# Tuning a nanobody against a bacterial nucleotidyltransferase family protein

The surface this nanobody covers is a loop running into a helix on a bacterial nucleotidyltransferase family protein. The patch offers aromatic and aliphatic side chains, backbone groups available for hydrogen bonding, and arginines.

Target sequence: MSARIEIPHDRIAEFCQRWRVRKMALFGSVIRDDFTPESDVDVLVEFRIGWNPGLRFFGEMPDELSQILSRKVDLNTAQDLSPYFRQEVLDEAEVIYDQA

Starting nanobody: QVQLVESGGGMVQPGGSLRLSCAASGFTISDNLMSWVRRAPGKGPEWVSDIYPDEDEIYYADSVKGRFTISRDNAKNTLYLQMNSLKPEDTALYYCVKVDLDGGKFLHSWGQGTQVTVSS

Predicted structure:
């Protein structure tokens, strides 16, 4: 299963290192057939243990990632997901960065 | 009970300086990520600066870099924002914010804010 957009992996890796993201994944329409040019890109992140990006998680961080992906990014953590959909999303997400 | 009380706001001419203070109680300021956020008239909140427990981790919005300095006094449990070279665009209500990330869920504690007005 692959993303419906181009993933600039070098730029994603640099972004994740600066923001101390351990894992980044795509979910939602960007990895399915219902993705359109007007669709937002749903992104899931997990931070390094003990790191807190603070309020920049809601502004600067998604804005920078939106520039990298050339589309509006909806940035999430697992706990931000609806409990109704959370496990399905986690099971289906396409990992695009993993610090290993 | 977490409390954050901002002070030090006021009116100042462009180019002037102000130092904001935020007295914290109910937690230890040096153990926590602390932020300054501002809200200009008719606009949503804008993040200004962060200071982490490790003081080498300090971040600023591009709009304030080189003009504003965040700091804290651990003995007084107080956060500061030194604002120099103030511009009319800096006019806003300034808030001290404690930001927690507990199991991936963000929790915020806000003060009441202190007004900064920069006008000629």

Numbering runs sequentially along each chain, not by an antibody scheme. Every binding verdict here, like every structure, comes from computation rather than measurement.

In the starting model, the binder gathers around target Trp51 through Phe58, with outlying contacts to target Arg20 and Thr77. Each trial makes one substitution in the template, meaning the best design so far.

## CDR3 along the target's loop and helix

Trial 1 is L101N, replacing a CDR3 leucine that rests against target Asn52. Relative to the template, predicted binding deteriorates. The variant has no reliable pose to inspect, but a small polar amide plausibly gives up useful nonpolar packing. Leu101 stays.

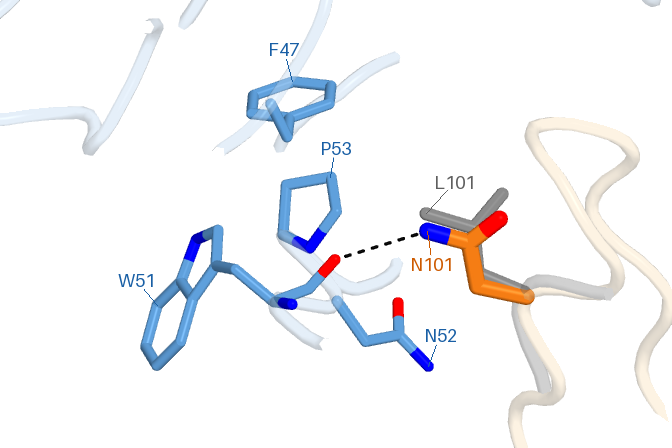
L101N, with the old side chain in gray, the new one in orange, and target Phe47, Trp51, Asn52 and Pro53 in blue. Here and below, any dashes link polar atoms that lie close in one sampled model; the description keeps to bonds found in a majority of the models.

Trial 2, F106L, changes a CDR3 ring that lies against target Pro53, Phe57 and Phe58. The substitution seems to do little to computed binding. Leucine reaches the same residues, although the backbone hydrogen bond from binder Gly104 to target Thr77 disappears. Hydrophobic character probably matters more here than aromaticity. The template keeps Phe106.

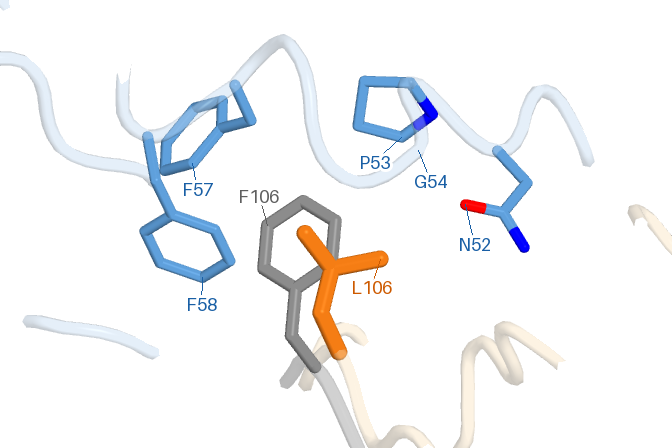
F106L beside target Pro53, Phe57 and Phe58.

Trial 3 is V97Y, at the base of CDR3, where valine touches target Leu55. If you make this substitution, predicted binding goes down. The complex cannot be modelled with confidence, so crowding by the much larger tyrosine is only a guess. Val97 stays.

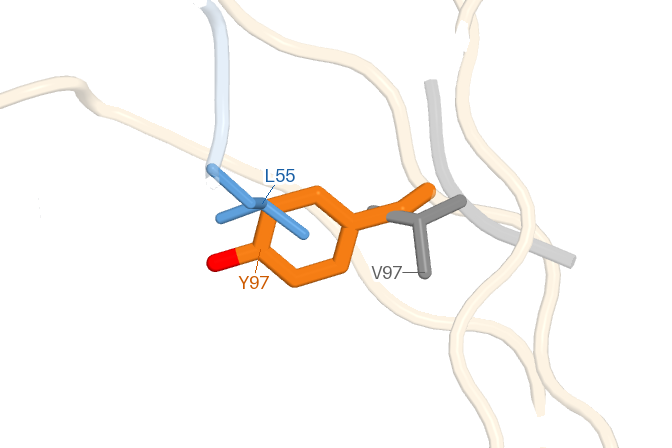
V97Y beside target Leu55.

Trial 4, L101F, returns to the binder leucine lying against target Asn52. Modelled binding improves, and Phe101 enters the template. The ring keeps that contact and extends to target Phe47, Pro53 and Thr77, while binder Phe106 picks up target Gly54. A broad nonpolar face likely covers this patch more fully than leucine, which also fits asparagine's poor showing.

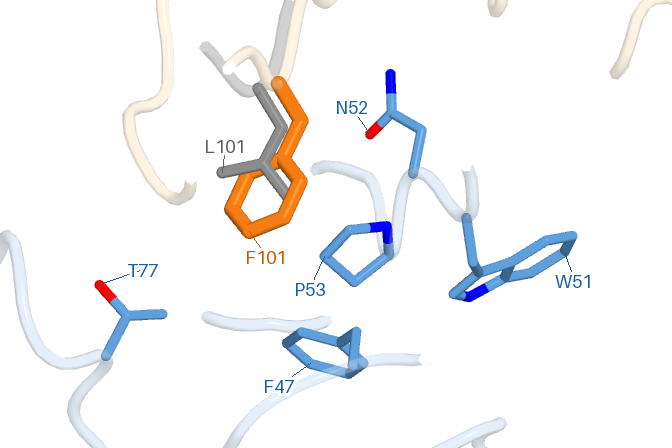
L101F among target Phe47, Asn52, Pro53 and Thr77.

Trial 5 is H108L, toward the end of CDR3, where histidine in the current template contacts target Leu55 and Phe58. The substitution seems to help predicted binding greatly, and Leu108 is carried forward. Leucine touches only target Leu55, but the interface shifts elsewhere. Binder Trp47 now meets Leu55 too, and binder Tyr52 gains a hydrogen bond to the backbone of target Pro53. Binder Asp50 trades its salt bridge with target Arg56 for a hydrogen bond to the Leu55 backbone, and binder Val99 loses contact with target Gly54.

A nonpolar neighbour probably suits target Leu55 better than a polar imidazole does, though the wider rearrangement may also contribute.

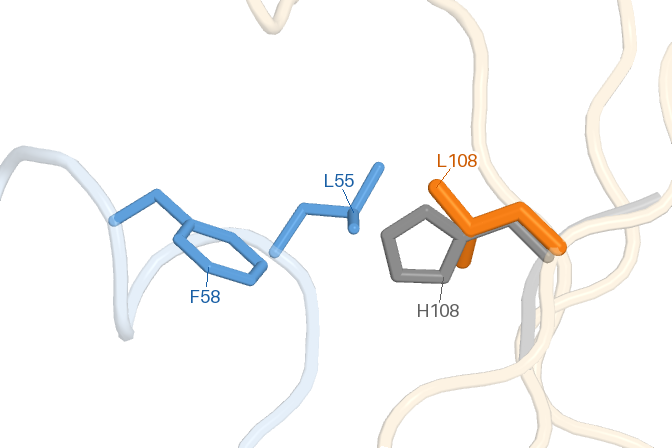
H108L beside target Leu55 and Phe58.

## The rim and the contacts around target Asn52

Trial 6, G104Y, puts a side chain on the CDR3 glycine whose backbone hydrogen-bonds to target Thr77. Make this change and computed binding drops sharply. That bond survives and tyrosine reaches target Gln79, but binder Asp50 loses its bond to the target Leu55 backbone. Glycine may permit a loop shape or close approach that a bulky residue disturbs, and it stays.

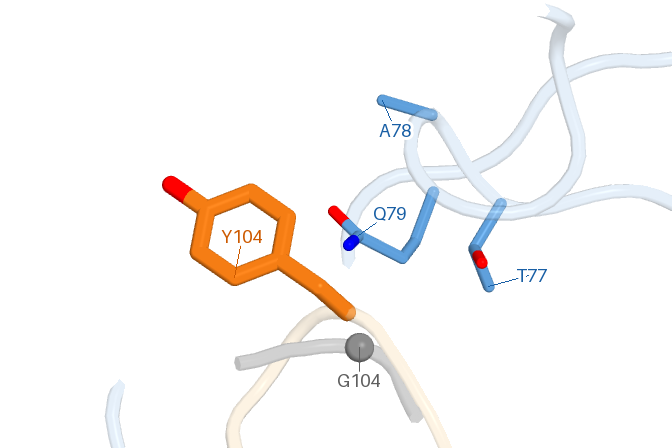
G104Y beside target Thr77, Ala78 and Gln79.

Trial 7 is S30G, at a CDR1 serine with no consistent target contact. Predicted binding is essentially unchanged. Glycine makes no lasting contact either, presumably because the position lies outside the interface. The template keeps Ser30.

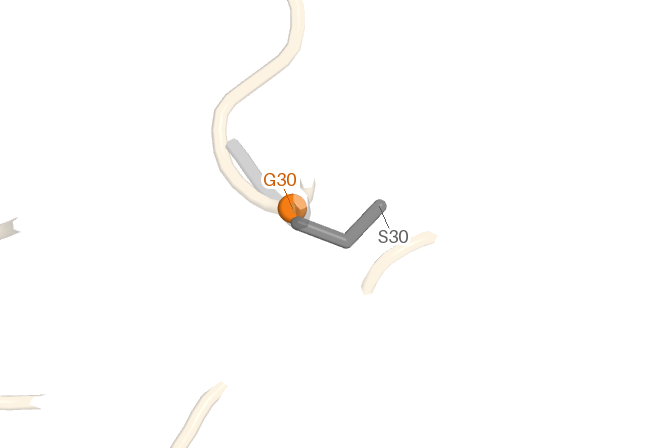
S30G, with no target residue near enough to draw.

Trial 8, V99N, alters a CDR3 valine that leans on target Leu55 and hydrogen-bonds through its backbone to target Asn52. The substitution seems to hurt in the prediction, so Val99 stays. Asparagine keeps the backbone bond and adds a side-chain bond to Asn52, and binder Tyr52 gains one to the target Gly54 backbone. However, position 99 no longer touches Leu55. The new bonds probably fail to repay the lost packing and the cost of stripping water from an amide.

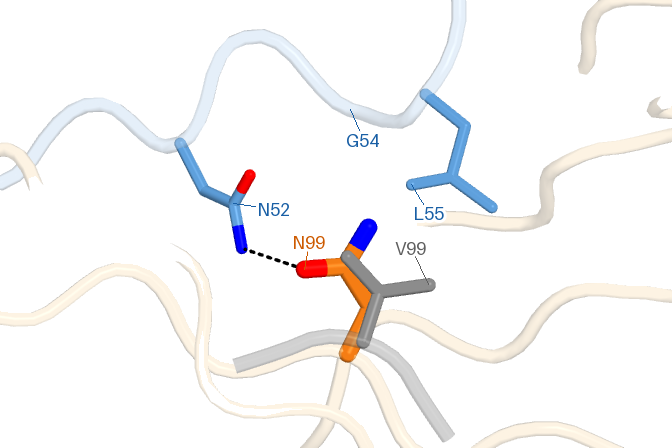
V99N beside target Asn52, Gly54 and Leu55.

Trial 9 is L33Y, at a CDR1 leucine that sits against target Asn52. With tyrosine here, modelled binding falls a long way. The new residue contacts target Asn52 and Gly54 and hydrogen-bonds to the Leu55 backbone. Meanwhile, binder Asp50 and Tyr52 lose their bonds to the backbones of target Leu55 and Pro53, respectively. The larger side chain appears to displace its neighbours' interactions. Leu33 is retained.

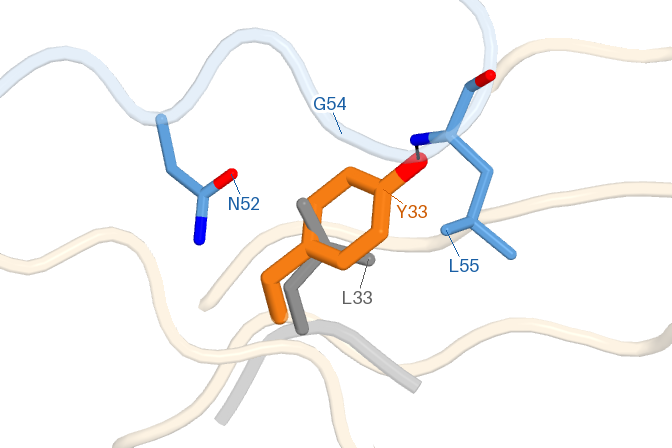
L33Y beside target Asn52, Gly54 and Leu55.

## The CDR3 tip near target Gln79

Trial 10, D102I, replaces a binder aspartate that makes no persistent contact with the target. Against the template, computed binding holds about level. Isoleucine finds no stable partner either, suggesting that added hydrophobicity is of little use with nothing to bury it against. Asp102 stays.

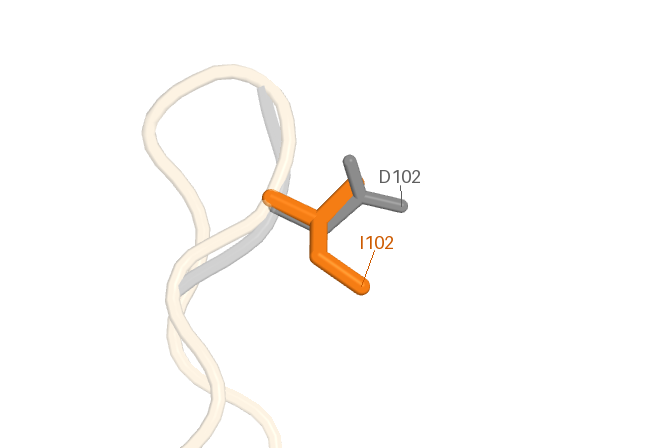
D102I, with no target residue close enough to show.

Trial 11 is G103N, at a binder glycine that only grazes target Gln79. The substitution seems to do next to nothing for predicted binding. Asparagine brushes Gln79 just as lightly, so the position is probably too peripheral to contribute much. The template keeps Gly103.

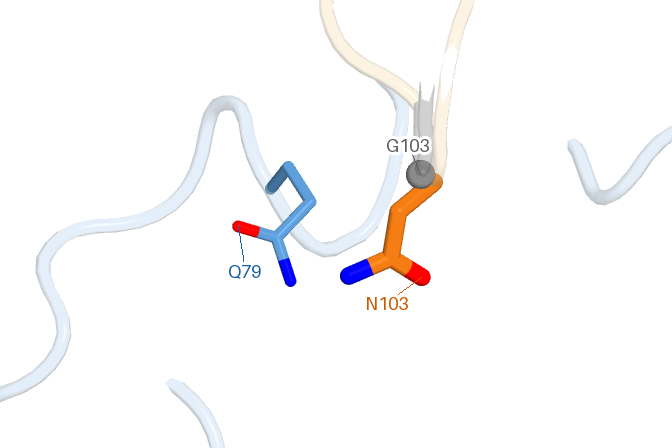
G103N near target Gln79.

Trial 12, G104L, revisits the binder glycine whose backbone bonds to target Thr77. If you put leucine here, expected binding goes down steeply. As with tyrosine, the Thr77 bond persists, the side chain meets target Gln79, and binder Asp50 loses its bond to the target Leu55 backbone. Such similar results from aromatic and aliphatic residues point to bulk or backbone geometry as the problem. Gly104 stays.

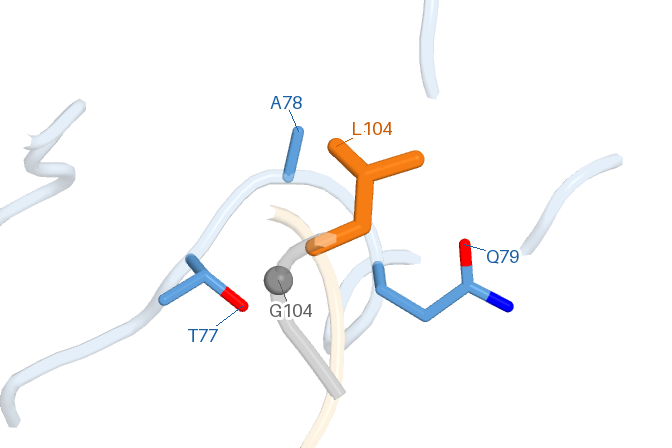
G104L beside target Thr77, Ala78 and Gln79.

## The central stretch from target Trp51 to Phe58

Trial 13 is S35R, at the end of CDR1, where serine makes only glancing contact with target Leu55. Predicted binding deteriorates severely, and Ser35 is kept. No dependable pose emerges, but a long, charged side chain would plausibly be hard to accommodate beside that hydrophobic leucine.

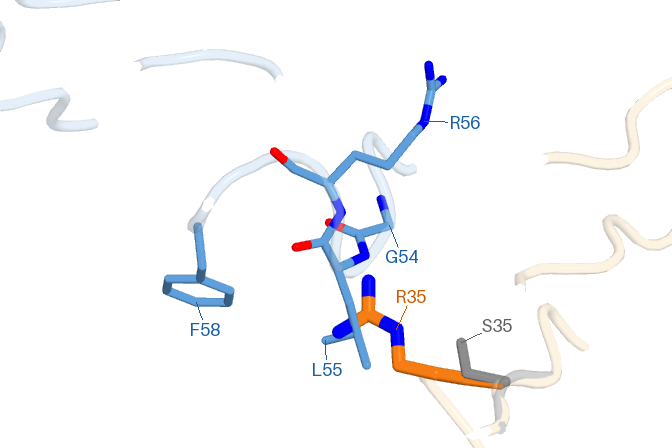
S35R laid onto the template's pose, with target Gly54, Leu55, Arg56 and Phe58.

Trial 14, Y52V, changes a CDR2 tyrosine that lies against target Trp51 and Asn52 and hydrogen-bonds to the backbones of Asn52 and Pro53. The substitution seems to hurt modelled binding. Valine retains only the Trp51 contact, likely because it lacks both the ring's reach and the hydroxyl. Binder Tyr52 stays.

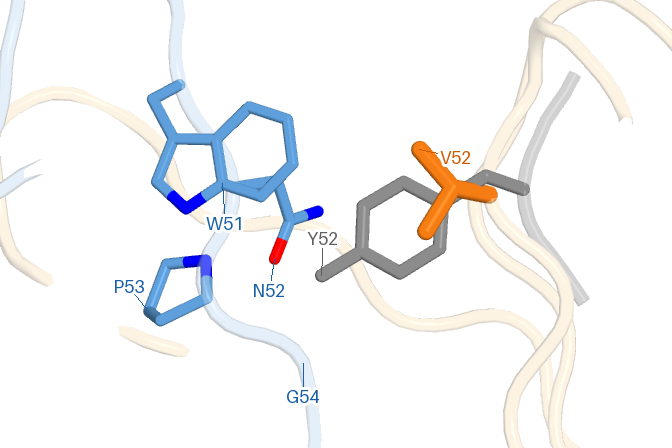
Y52V beside target Trp51, Asn52 and Pro53.

Trial 15 is L108F, at the CDR3 leucine that touches target Leu55. Make this substitution and predicted binding stays roughly put. Phenylalanine contacts target Leu55 and Phe58, while binder Asp50 switches from the Leu55 backbone back to its salt bridge with target Arg56. Either nonpolar side chain apparently serves here, and the template keeps Leu108.

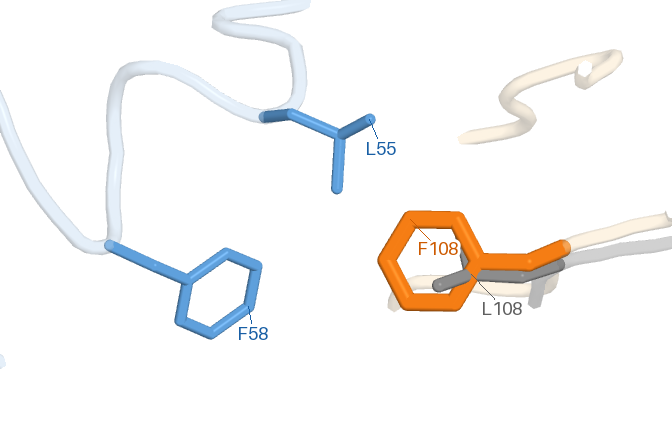
L108F beside target Leu55 and Phe58.

Trial 16, V99W, replaces the binder valine that touches target Leu55 and bonds through its backbone to target Asn52. Relative to the template, computed binding deteriorates badly, so Val99 remains. The pose is too uncertain to read contacts from, but tryptophan may simply be too large. Together with asparagine, it suggests a site that needs something both compact and nonpolar.

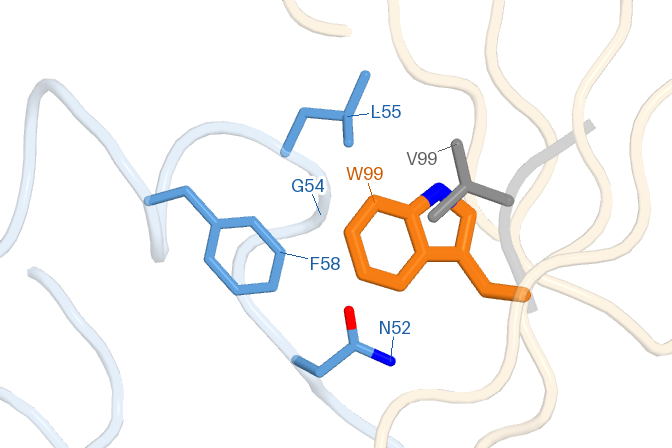
V99W with target Asn52, Gly54, Leu55 and Phe58.

## The whole interface

The best design carries L101F and H108L. Its modelled interface is confident, and it is predicted to bind far better than the starting nanobody.

Final sequence: QVQLVESGGGMVQPGGSLRLSCAASGFTISDNLMSWVRRAPGKGPEWVSDIYPDEDEIYYADSVKGRFTISRDNAKNTLYLQMNSLKPEDTALYYCVKVDFDGGKFLLSWGQGTQVTVSS

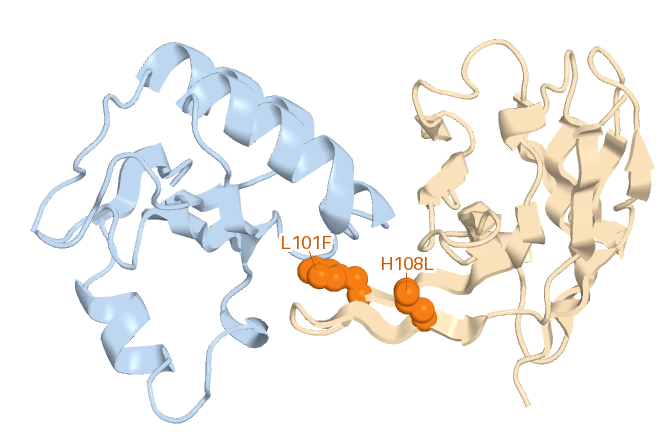
The final complex, with the target in pale blue, the binder in pale orange, and the L101F and H108L side chains as orange spheres.

The predictions favor a nonpolar surround for target Leu55, built from binder Trp47, a compact Val99, and leucine or phenylalanine at 108. Around target Pro53, they favor a broad ring at binder position 101 and a hydrophobic residue at 106, where leucine does about as well as phenylalanine.

Among polar contacts, they favor keeping binder Tyr52 bonded to the target backbone and glycine at 104 beside target Thr77. Binder Asp50, Glu57 and Tyr59 engage target Leu55, Arg20 and Arg56, respectively, but like Trp47 they are untested by substitution.

The models argue against large side chains at binder positions 33, 35, 97, 99 and 104, and against polar ones at 99, 101 and 108. The substitutions tried at 30, 102 and 103 make little difference. On this surface, the predictions reward nonpolar coverage where there is room for it, and a new hydrogen bond is no guarantee of a gain when existing contacts are lost.